# Minibinder replacements against ribosome maturation factor RimP

The target was ribosome maturation factor RimP from a Spirochaetales bacterium.

Target sequence: MKNSIVNEKIYVETARLLEPLGYKVVDVRTSDHGQSVDIMVIIMVGDREVTVDDCAKAHRMLYPHFSVNEANRDISLEVSTPGIQRSLRDIHEFSLFASKRCRVYDSESGAWIEGFIGDSDGTNVHLHQAKFDDMAEIHETYIIPYERIHKAKLAYAWEDIS

Starting binder sequence: EEALKDFFDSLKSSGLGVQELMFEAYKKYGAKNPELREAIENFFKKVDEEFDKSPDEDDEESYDKYNEFVSKEEEKALDKMEVIAEKDAEKNQ

Backbone model:
Amino acid sequence: MKNSIVNEKIYVETARLLEPLGYKVVDVRTSDHGQSVDIMVIIMVGDREVTVDDCAKAHRMLYPHFSVNEANRDISLEVSTPGIQRSLRDIHEFSLFASKRCRVYDSESGAWIEGFIGDSDGTNVHLHQAKFDDMAEIHETYIIPYERIHKAKLAYAWEDIS
Amino acid sequence: EEALKDFFDSLKSSGLGVQELMFEAYKKYGAKNPELREAIENFFKKVDEEFDKSPDEDDEESYDKYNEFVSKEEEKALDKMEVIAEKDAEKNQ
Repeated sequence: MKNSIVNEKIYVETARLLEPLGYKVVDVRTSDHGQSVDIMVIIMVGDREVTVDDCAKAHRMLYPHFSVNEANRDISLEVSTPGIQRSLRDIHEFSLFASKRCRVYDSESGAWIEGFIGDSDGTNVHLHQAKFDDMAEIHETYIIPYERIHKAKLAYAWEDIS
Repeated sequence: EEALKDFFDSLKSSGLGVQELMFEAYKKYGAKNPELREAIENFFKKVDEEFDKSPDEDDEESYDKYNEFVSKEEEKALDKMEVIAEKDAEKNQ
């Protein structure tokens, strides 16, 4: 897993517009259909869950900006939450979802690893309390380079319910 | 104590995503309602299994197909939860 959208113009502009509202941008994607453009933005907020009102507020901030930039074309803008089982597709998402439980597939070992997202940089991510597949051993910290992560997603645990 | 049906209806009006709604219902009623617990657990298991085998980082279309699978399973699971909530309401009258 390598690519990062954080340097793309649309990401930078979207993040700049949402920063005063306290929203972080998880993803921005566009689909060009000639006379129309579909834009999807996924946001998060500090240490709480994103609400319908947050998405509506972000939409009101972003729509005029995209409407001017896409002059003479129809735009469709959707703002949504990341979801409880979000597929992690970009390396910057590991820093955004720090402390969350995830499952990653290590392409070298061919194993699934479940753990809590810790420190990350441009090369590696730390997984805390890391557990491999059916193995009983728990690693307090496991460091994995992004290039070995074939795919990853946020995870859930029924055991955290009490 | 709030009835499962009332709690489920309340969550649907809150604007939560489908999986968040399932997770909240599981937390509050999963120990009390085995049929609900199993329906929700089966959904999350199906999603995990599909993710393990289906999407490929080098194939964007495979992620679209995976997301479509999840949406269809979400709809099925919600329909099942509504039936379970109706049964629960009838038993607790």

All structures and binding outcomes described here were predicted by computation, and none was measured in an assay.

## Helices 2 and 3 of the binder

The first mutant was F23M+E41R+E57G. Binder F23 lay against target I84, Y156, W158 and I161, E41 against W158, and E57 against H150 while forming a salt bridge with R89. This mutant was expected to bind about as well as the starting design, which remained the reference, the best design so far. M23 and R41 kept their predecessors' partners. G57 lost the salt bridge, suggesting that this ion pair was dispensable, at least in this combination.

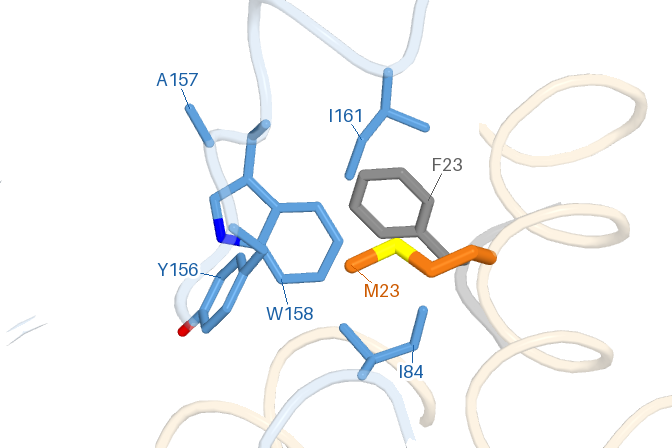
F23M beside target I84, Y156, W158 and I161, with the old side chain gray, the new one orange and target residues blue. Here and below, any dashes link polar atoms that lie close in one sampled model; only those that persist from model to model count as bonds in the text.

In E20T+F51Q+P55Y, the replaced E20 had touched target I84, F51 had rested on W112 and K151 to K153, and P55 had made a backbone hydrogen bond to K151. A far weaker binder was expected. The binder shifted on the target, with T20 grazing T81, Y55 meeting S87, and Q51 holding only a hydrogen bond to K153. Losing the ring's broad contact was a plausible cause, though not an isolated one.

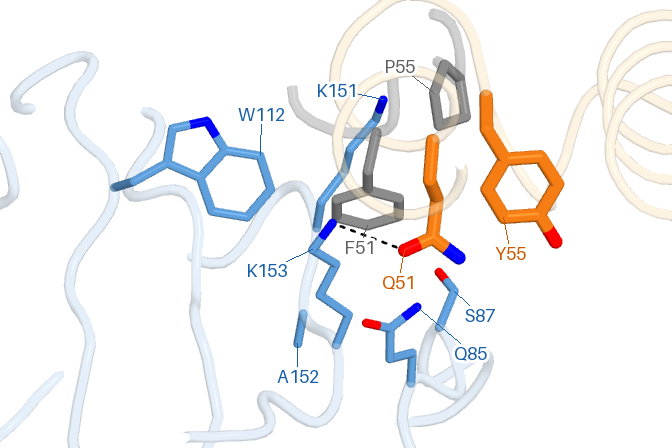
F51Q and P55Y with target S87, W112, K151, A152 and K153.

E20T+E41S+V47I altered the binder's contacts with target I84, W158 and Q85, respectively. It was expected to be a weaker binder than the reference. T20 hardly reached I84, and neither S41 nor I47 held a stable contact, so the cost may have been spread over several small losses.

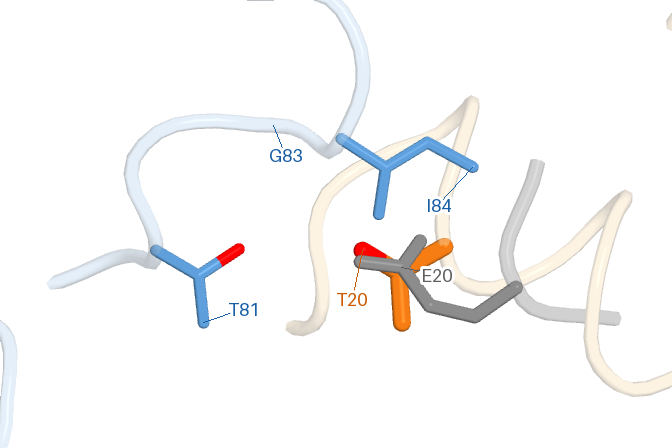
E20T near target T81, G83 and I84.

## Helix 4 and target R89

G15L+K45W+Y63K replaced two binder residues that only brushed the target, G15 at V52 and K45 at Y156, along with Y63, which leaned on R89. The prediction was for weaker binding. L15 and W45 gained little from their bulk, K63 barely reached L88 and R89, and the bridge from binder E57 to R89 disappeared. A lysine beside an arginine may have been a poor exchange for an aromatic ring.

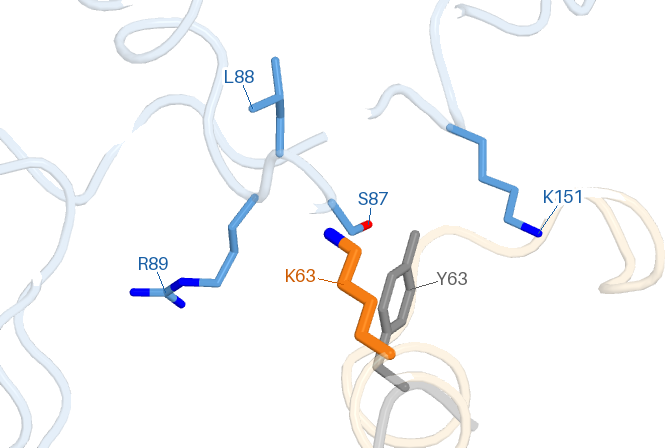
Y63K near target S87, L88 and R89.

Y63I changed only the tyrosine on target R89. This mutant was also expected to be a weaker binder. I63 still touched R89, but binder I40 lost W158 and F44 lost I84. Both replacements at 63 fitted a preference for a flat ring against the arginine, although those distant losses made the cause uncertain.

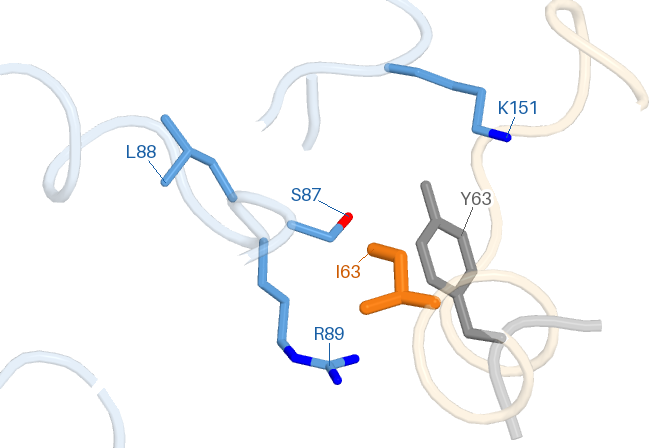
Y63I beside target S87, L88 and R89.

## The aromatic contacts and their neighbours

F23M was then made alone, replacing the ring that touched target I84, Y156, W158 and I161. Expected binding was essentially unchanged, and the reference stood. M23 kept only W158 and I161, so a flexible hydrophobic side chain apparently sufficed there.

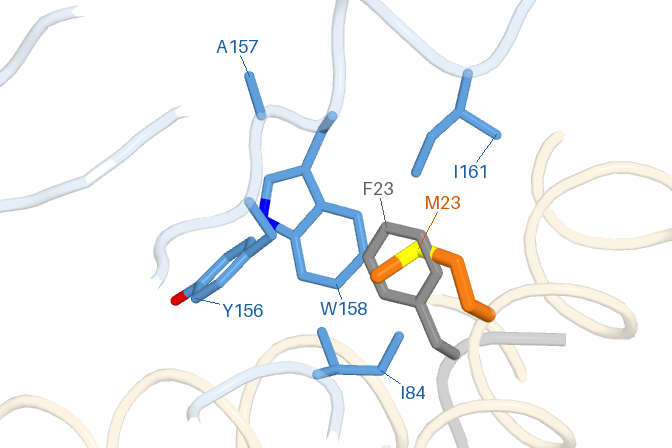
F23M among target I84, Y156, W158 and I161.

F51R put a charged side chain in place of the ring on target W112, K151, A152 and K153. The result was expected to be a far weaker binder. No reliable bound arrangement emerged, so there were no new contacts to interpret. Chemically, arginine would remove an aromatic surface and bring positive charge close to two lysines.

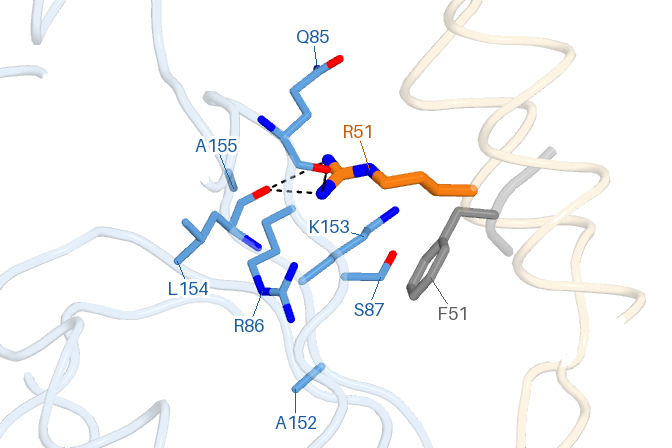
F51R with target Q85, S87, A152 and K153.

Next came E20N+D48S+E90K. Binder E20 touched target I84, D48 formed a salt bridge with K153 and a hydrogen bond with Y156, and E90 had no lasting contact. Expected to be a stronger binder, this mutant became the reference. N20 stayed on I84, S48 kept just a hydrogen bond to K153, and K90 remained off the interface. The contacts did not explain the gain, and no single replacement could be credited.

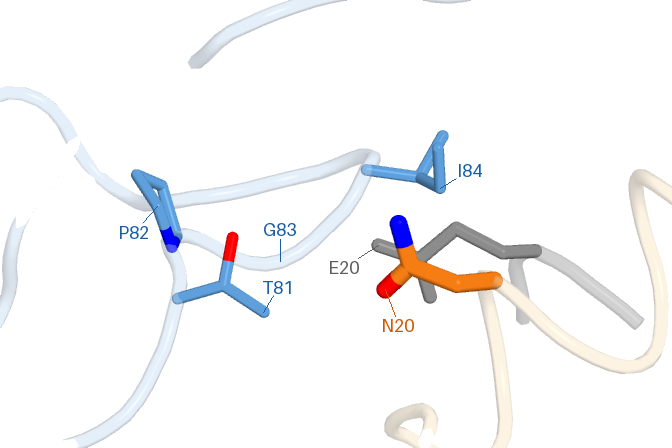
E20N beside target T81, P82, G83 and I84.

## Around the target loop at I84 and Q85

Q19I replaced a binder glutamine that lay against target I84 and hydrogen-bonded to Q85. Binding was expected to be far weaker than for the new reference. I19 scarcely touched I84, and neighbouring N20 lost its contact there too. Isoleucine has no polar side-chain atoms, which probably left this loop without an anchor.

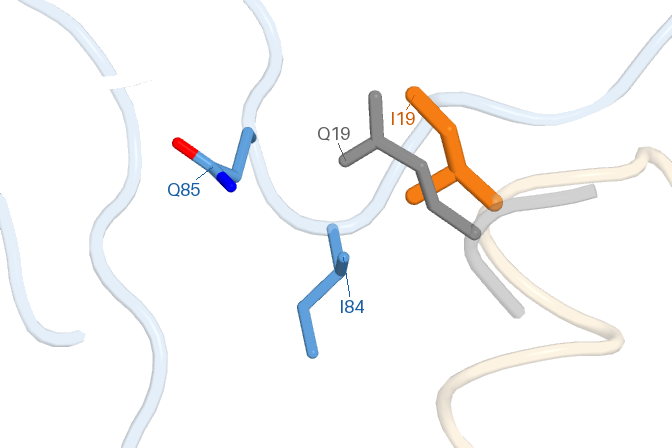
Q19I facing target I84 and Q85.

Q19E replaced the same glutamine, at target I84 and Q85, with an acid of similar shape. The mutant was expected to be a stronger binder and took over as the reference. E19 kept the hydrogen bond to Q85, packed against both residues and added hydrogen bonds to the backbone of each. A carboxylate accepts hydrogen bonds through both oxygens, which likely suited the loop's backbone NH groups.

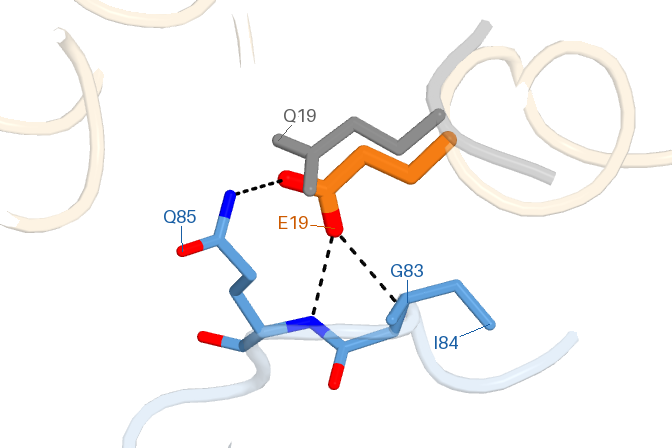
Q19E facing target G83, I84 and Q85.

N20H+F44W+E57L involved three binder sites: N20 on target I84, F44 among I84, Q85, Y156 and W158, and E57 at R89 and H150. A far weaker binder was the expectation. H20 moved to E49, L57 to K151, and W44 touched only I161, while binder E19 lost a hydrogen bond to Q85. Tryptophan may have been too large for the phenylalanine's site, though the other replacements could have contributed.

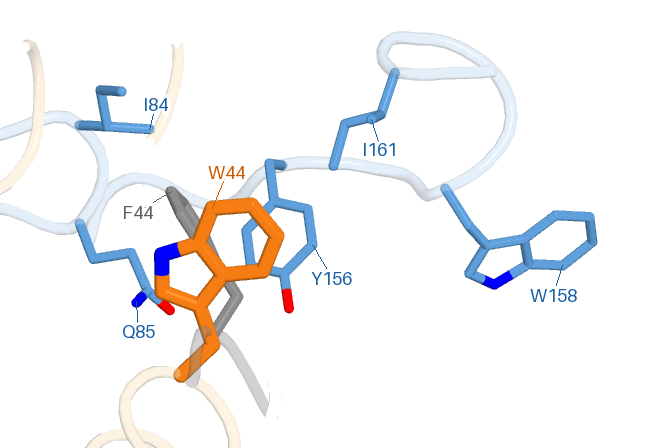
F44W with target I84, Q85, Y156, W158 and I161.

G17P changed a glycine in the binder loop before helix 2, where it had only grazed target T81. This design was expected to be a stronger binder, and it became the reference. P17 packed against T81 and G83, binder L16 settled onto V52, and N20 gained a hydrogen bond to the I84 backbone. Proline probably both supplied contact surface and stiffened the loop in a useful shape.

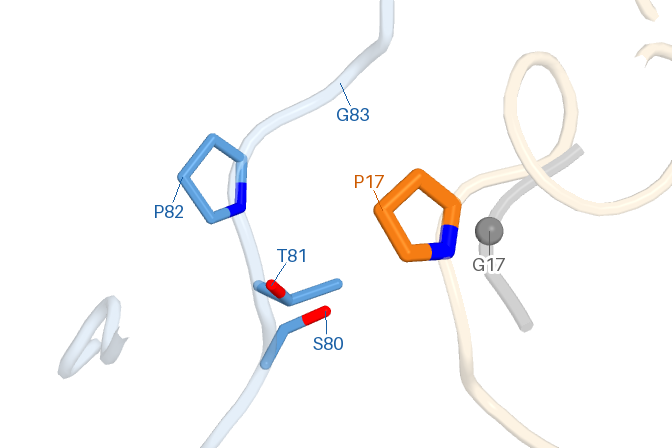
G17P against target S80, T81, P82 and G83.

## From helix 3 back to helix 2

F44V+E57S+D58K replaced binder F44, still among target I84, Q85, Y156 and W158, together with E57 at R89 and H150, and D58, which brushed H150. It was expected to bind more weakly. V44 reached only W158, S57 traded the salt bridge for hydrogen bonds to H150, and K58 had no stable partner. Valine may have underfilled the site that tryptophan seemed to overfill, but neither was tested alone.

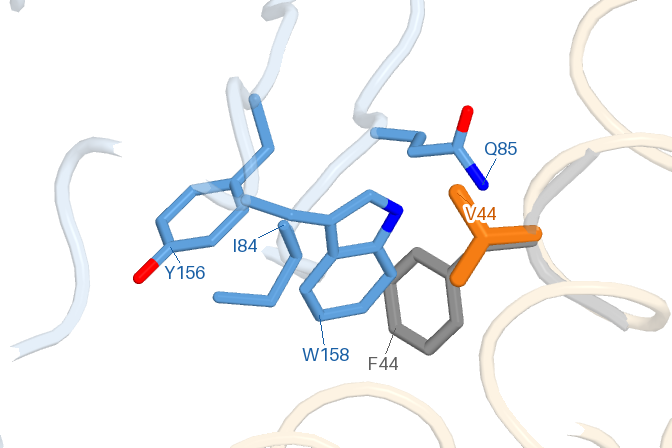
F44V with target I84, Q85, Y156 and W158.

E24N removed a negative charge on the binder that sat close to target E49. No real change in binding was expected, so the reference was kept. N24 barely touched E49, and any repulsion relieved was presumably small.

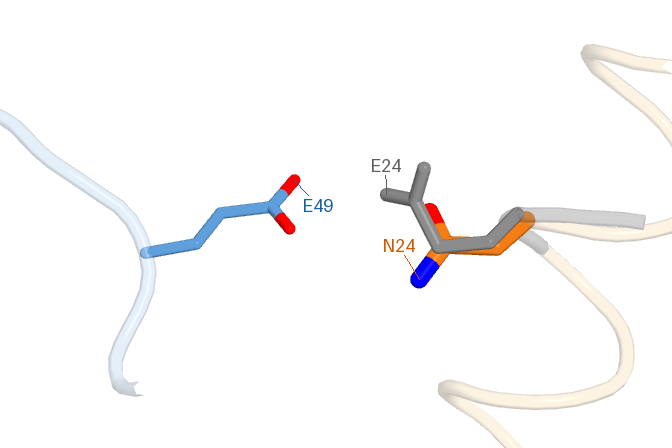
E24N near target E49.

F23M was revisited in the current reference, where the ring touched target I84, W158 and I161. Once again the mutant was expected to be a comparable binder, and it was not carried forward. M23 kept all three partners, supporting the view that this position needed hydrophobic bulk more than aromaticity.

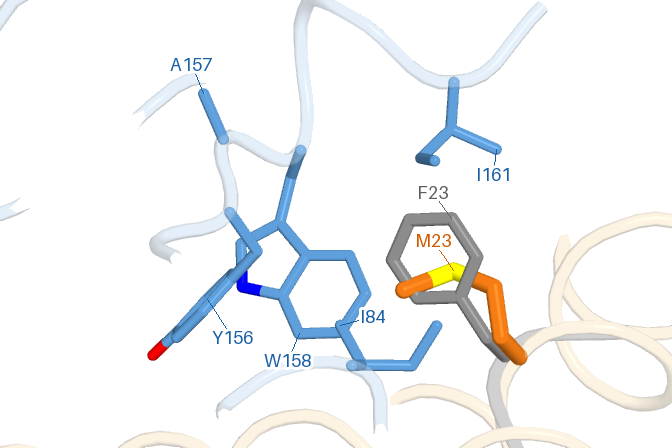
F23M alongside target I84, W158 and I161.

F51M made the same substitution at the ring on target W112 and K151 to K153. Here a far weaker binder was expected. M51 lay against Q85, S87 and K153, having lost W112, K151 and A152. With the glutamine and arginine results, this suggested that the site needed the flat, rigid shape of phenylalanine as well as its hydrophobicity.

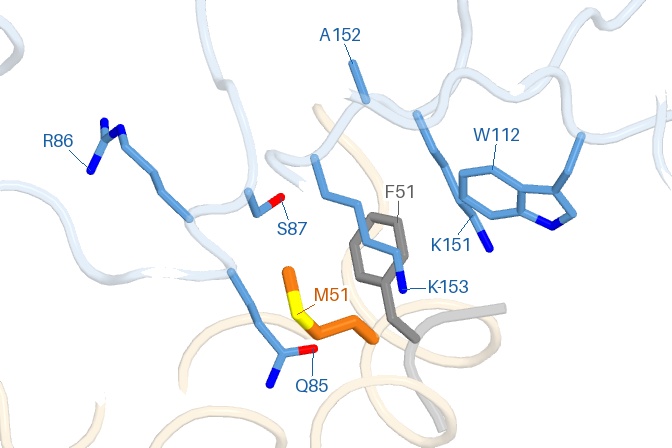
F51M with target Q85, S87, W112, K151 and K153.

In L16Q+E41M+K53E, the original L16 had rested on target V52 and E41 on W158, while K53 had just skimmed K151. The mutant was expected to be much weaker as a binder. Q16 hydrogen-bonded to the V50 backbone instead, M41 and E53 had no persistent contacts, and binder E19 lost a hydrogen bond to Q85. Removing the leucine may have loosened this end of the interface, although its share of the loss was not isolated.

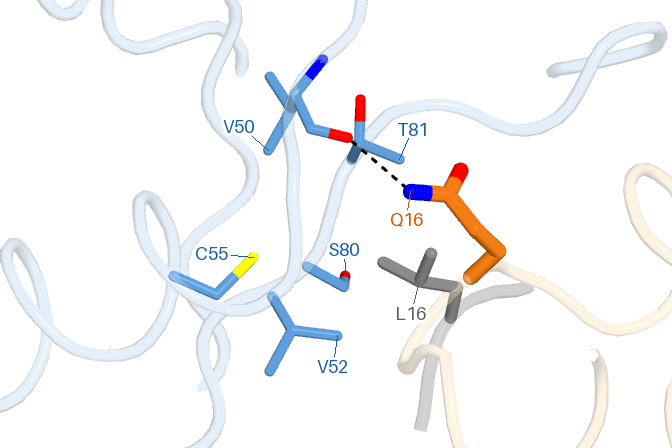
L16Q near target V50, V52, C55 and T81.

E19I replaced the binder glutamate that hydrogen-bonded to target Q85 and to the backbone of I84 and Q85. Far weaker binding was expected. I19 packed against G83, I84 and Q85 but made none of those bonds. As with Q19I, nonpolar contact evidently could not stand in for them.

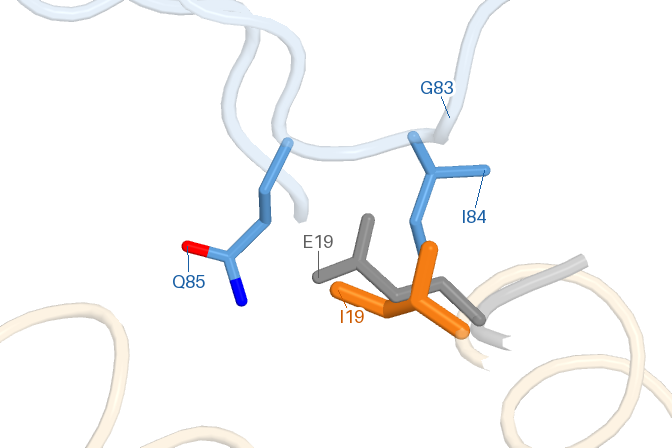
E19I facing target G83, I84 and Q85.

## What RimP wants from a binder

The best design carried G17P+Q19E+N20 in the loop and helix 2 region, the asparagine having arrived with E20N+D48S+E90K. With these five replacements it was expected to be a far stronger binder than the start, and its interface was predicted with confidence.

Final binder sequence: EEALKDFFDSLKSSGLPVENLMFEAYKKYGAKNPELREAIENFFKKVSEEFDKSPDEDDEESYDKYNEFVSKEEEKALDKMEVIAEKDAKKNQ

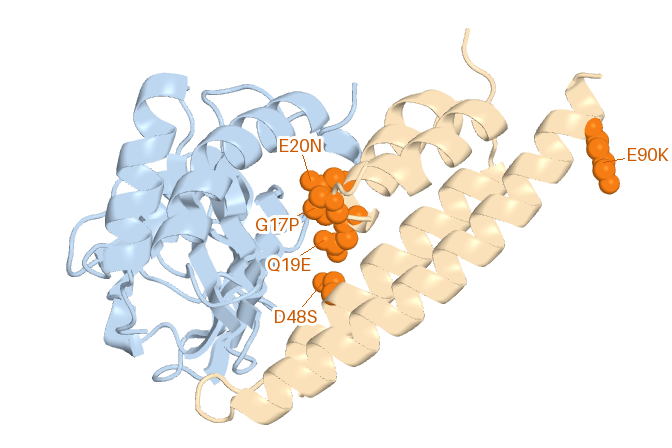
The final complex, with the target pale blue, the binder pale orange and side chains that differ from the start shown as orange spheres.

The predictions favored a hydrogen-bond acceptor at binder position 19, glutamate over glutamine, facing target I84 and Q85. They also favored proline at 17 against T81 and G83, phenylalanine at 51 on W112 and K151 to K153, and tyrosine at 63 on R89. Position 23 accepted either phenylalanine or methionine against W158 and I161.

Evidence from combined replacements, which was less direct, favored keeping binder F44 between target I84 and W158, and L16 on V52. N20 and S48 were compatible with stronger predicted binding, while removing the charge at 24 made little difference.

The replacements most clearly disfavored were isoleucine at 19 and arginine or methionine at 51. Overall, the modelled target preferred polar partners for its loop backbone and well-fitted rings on the surfaces nearby.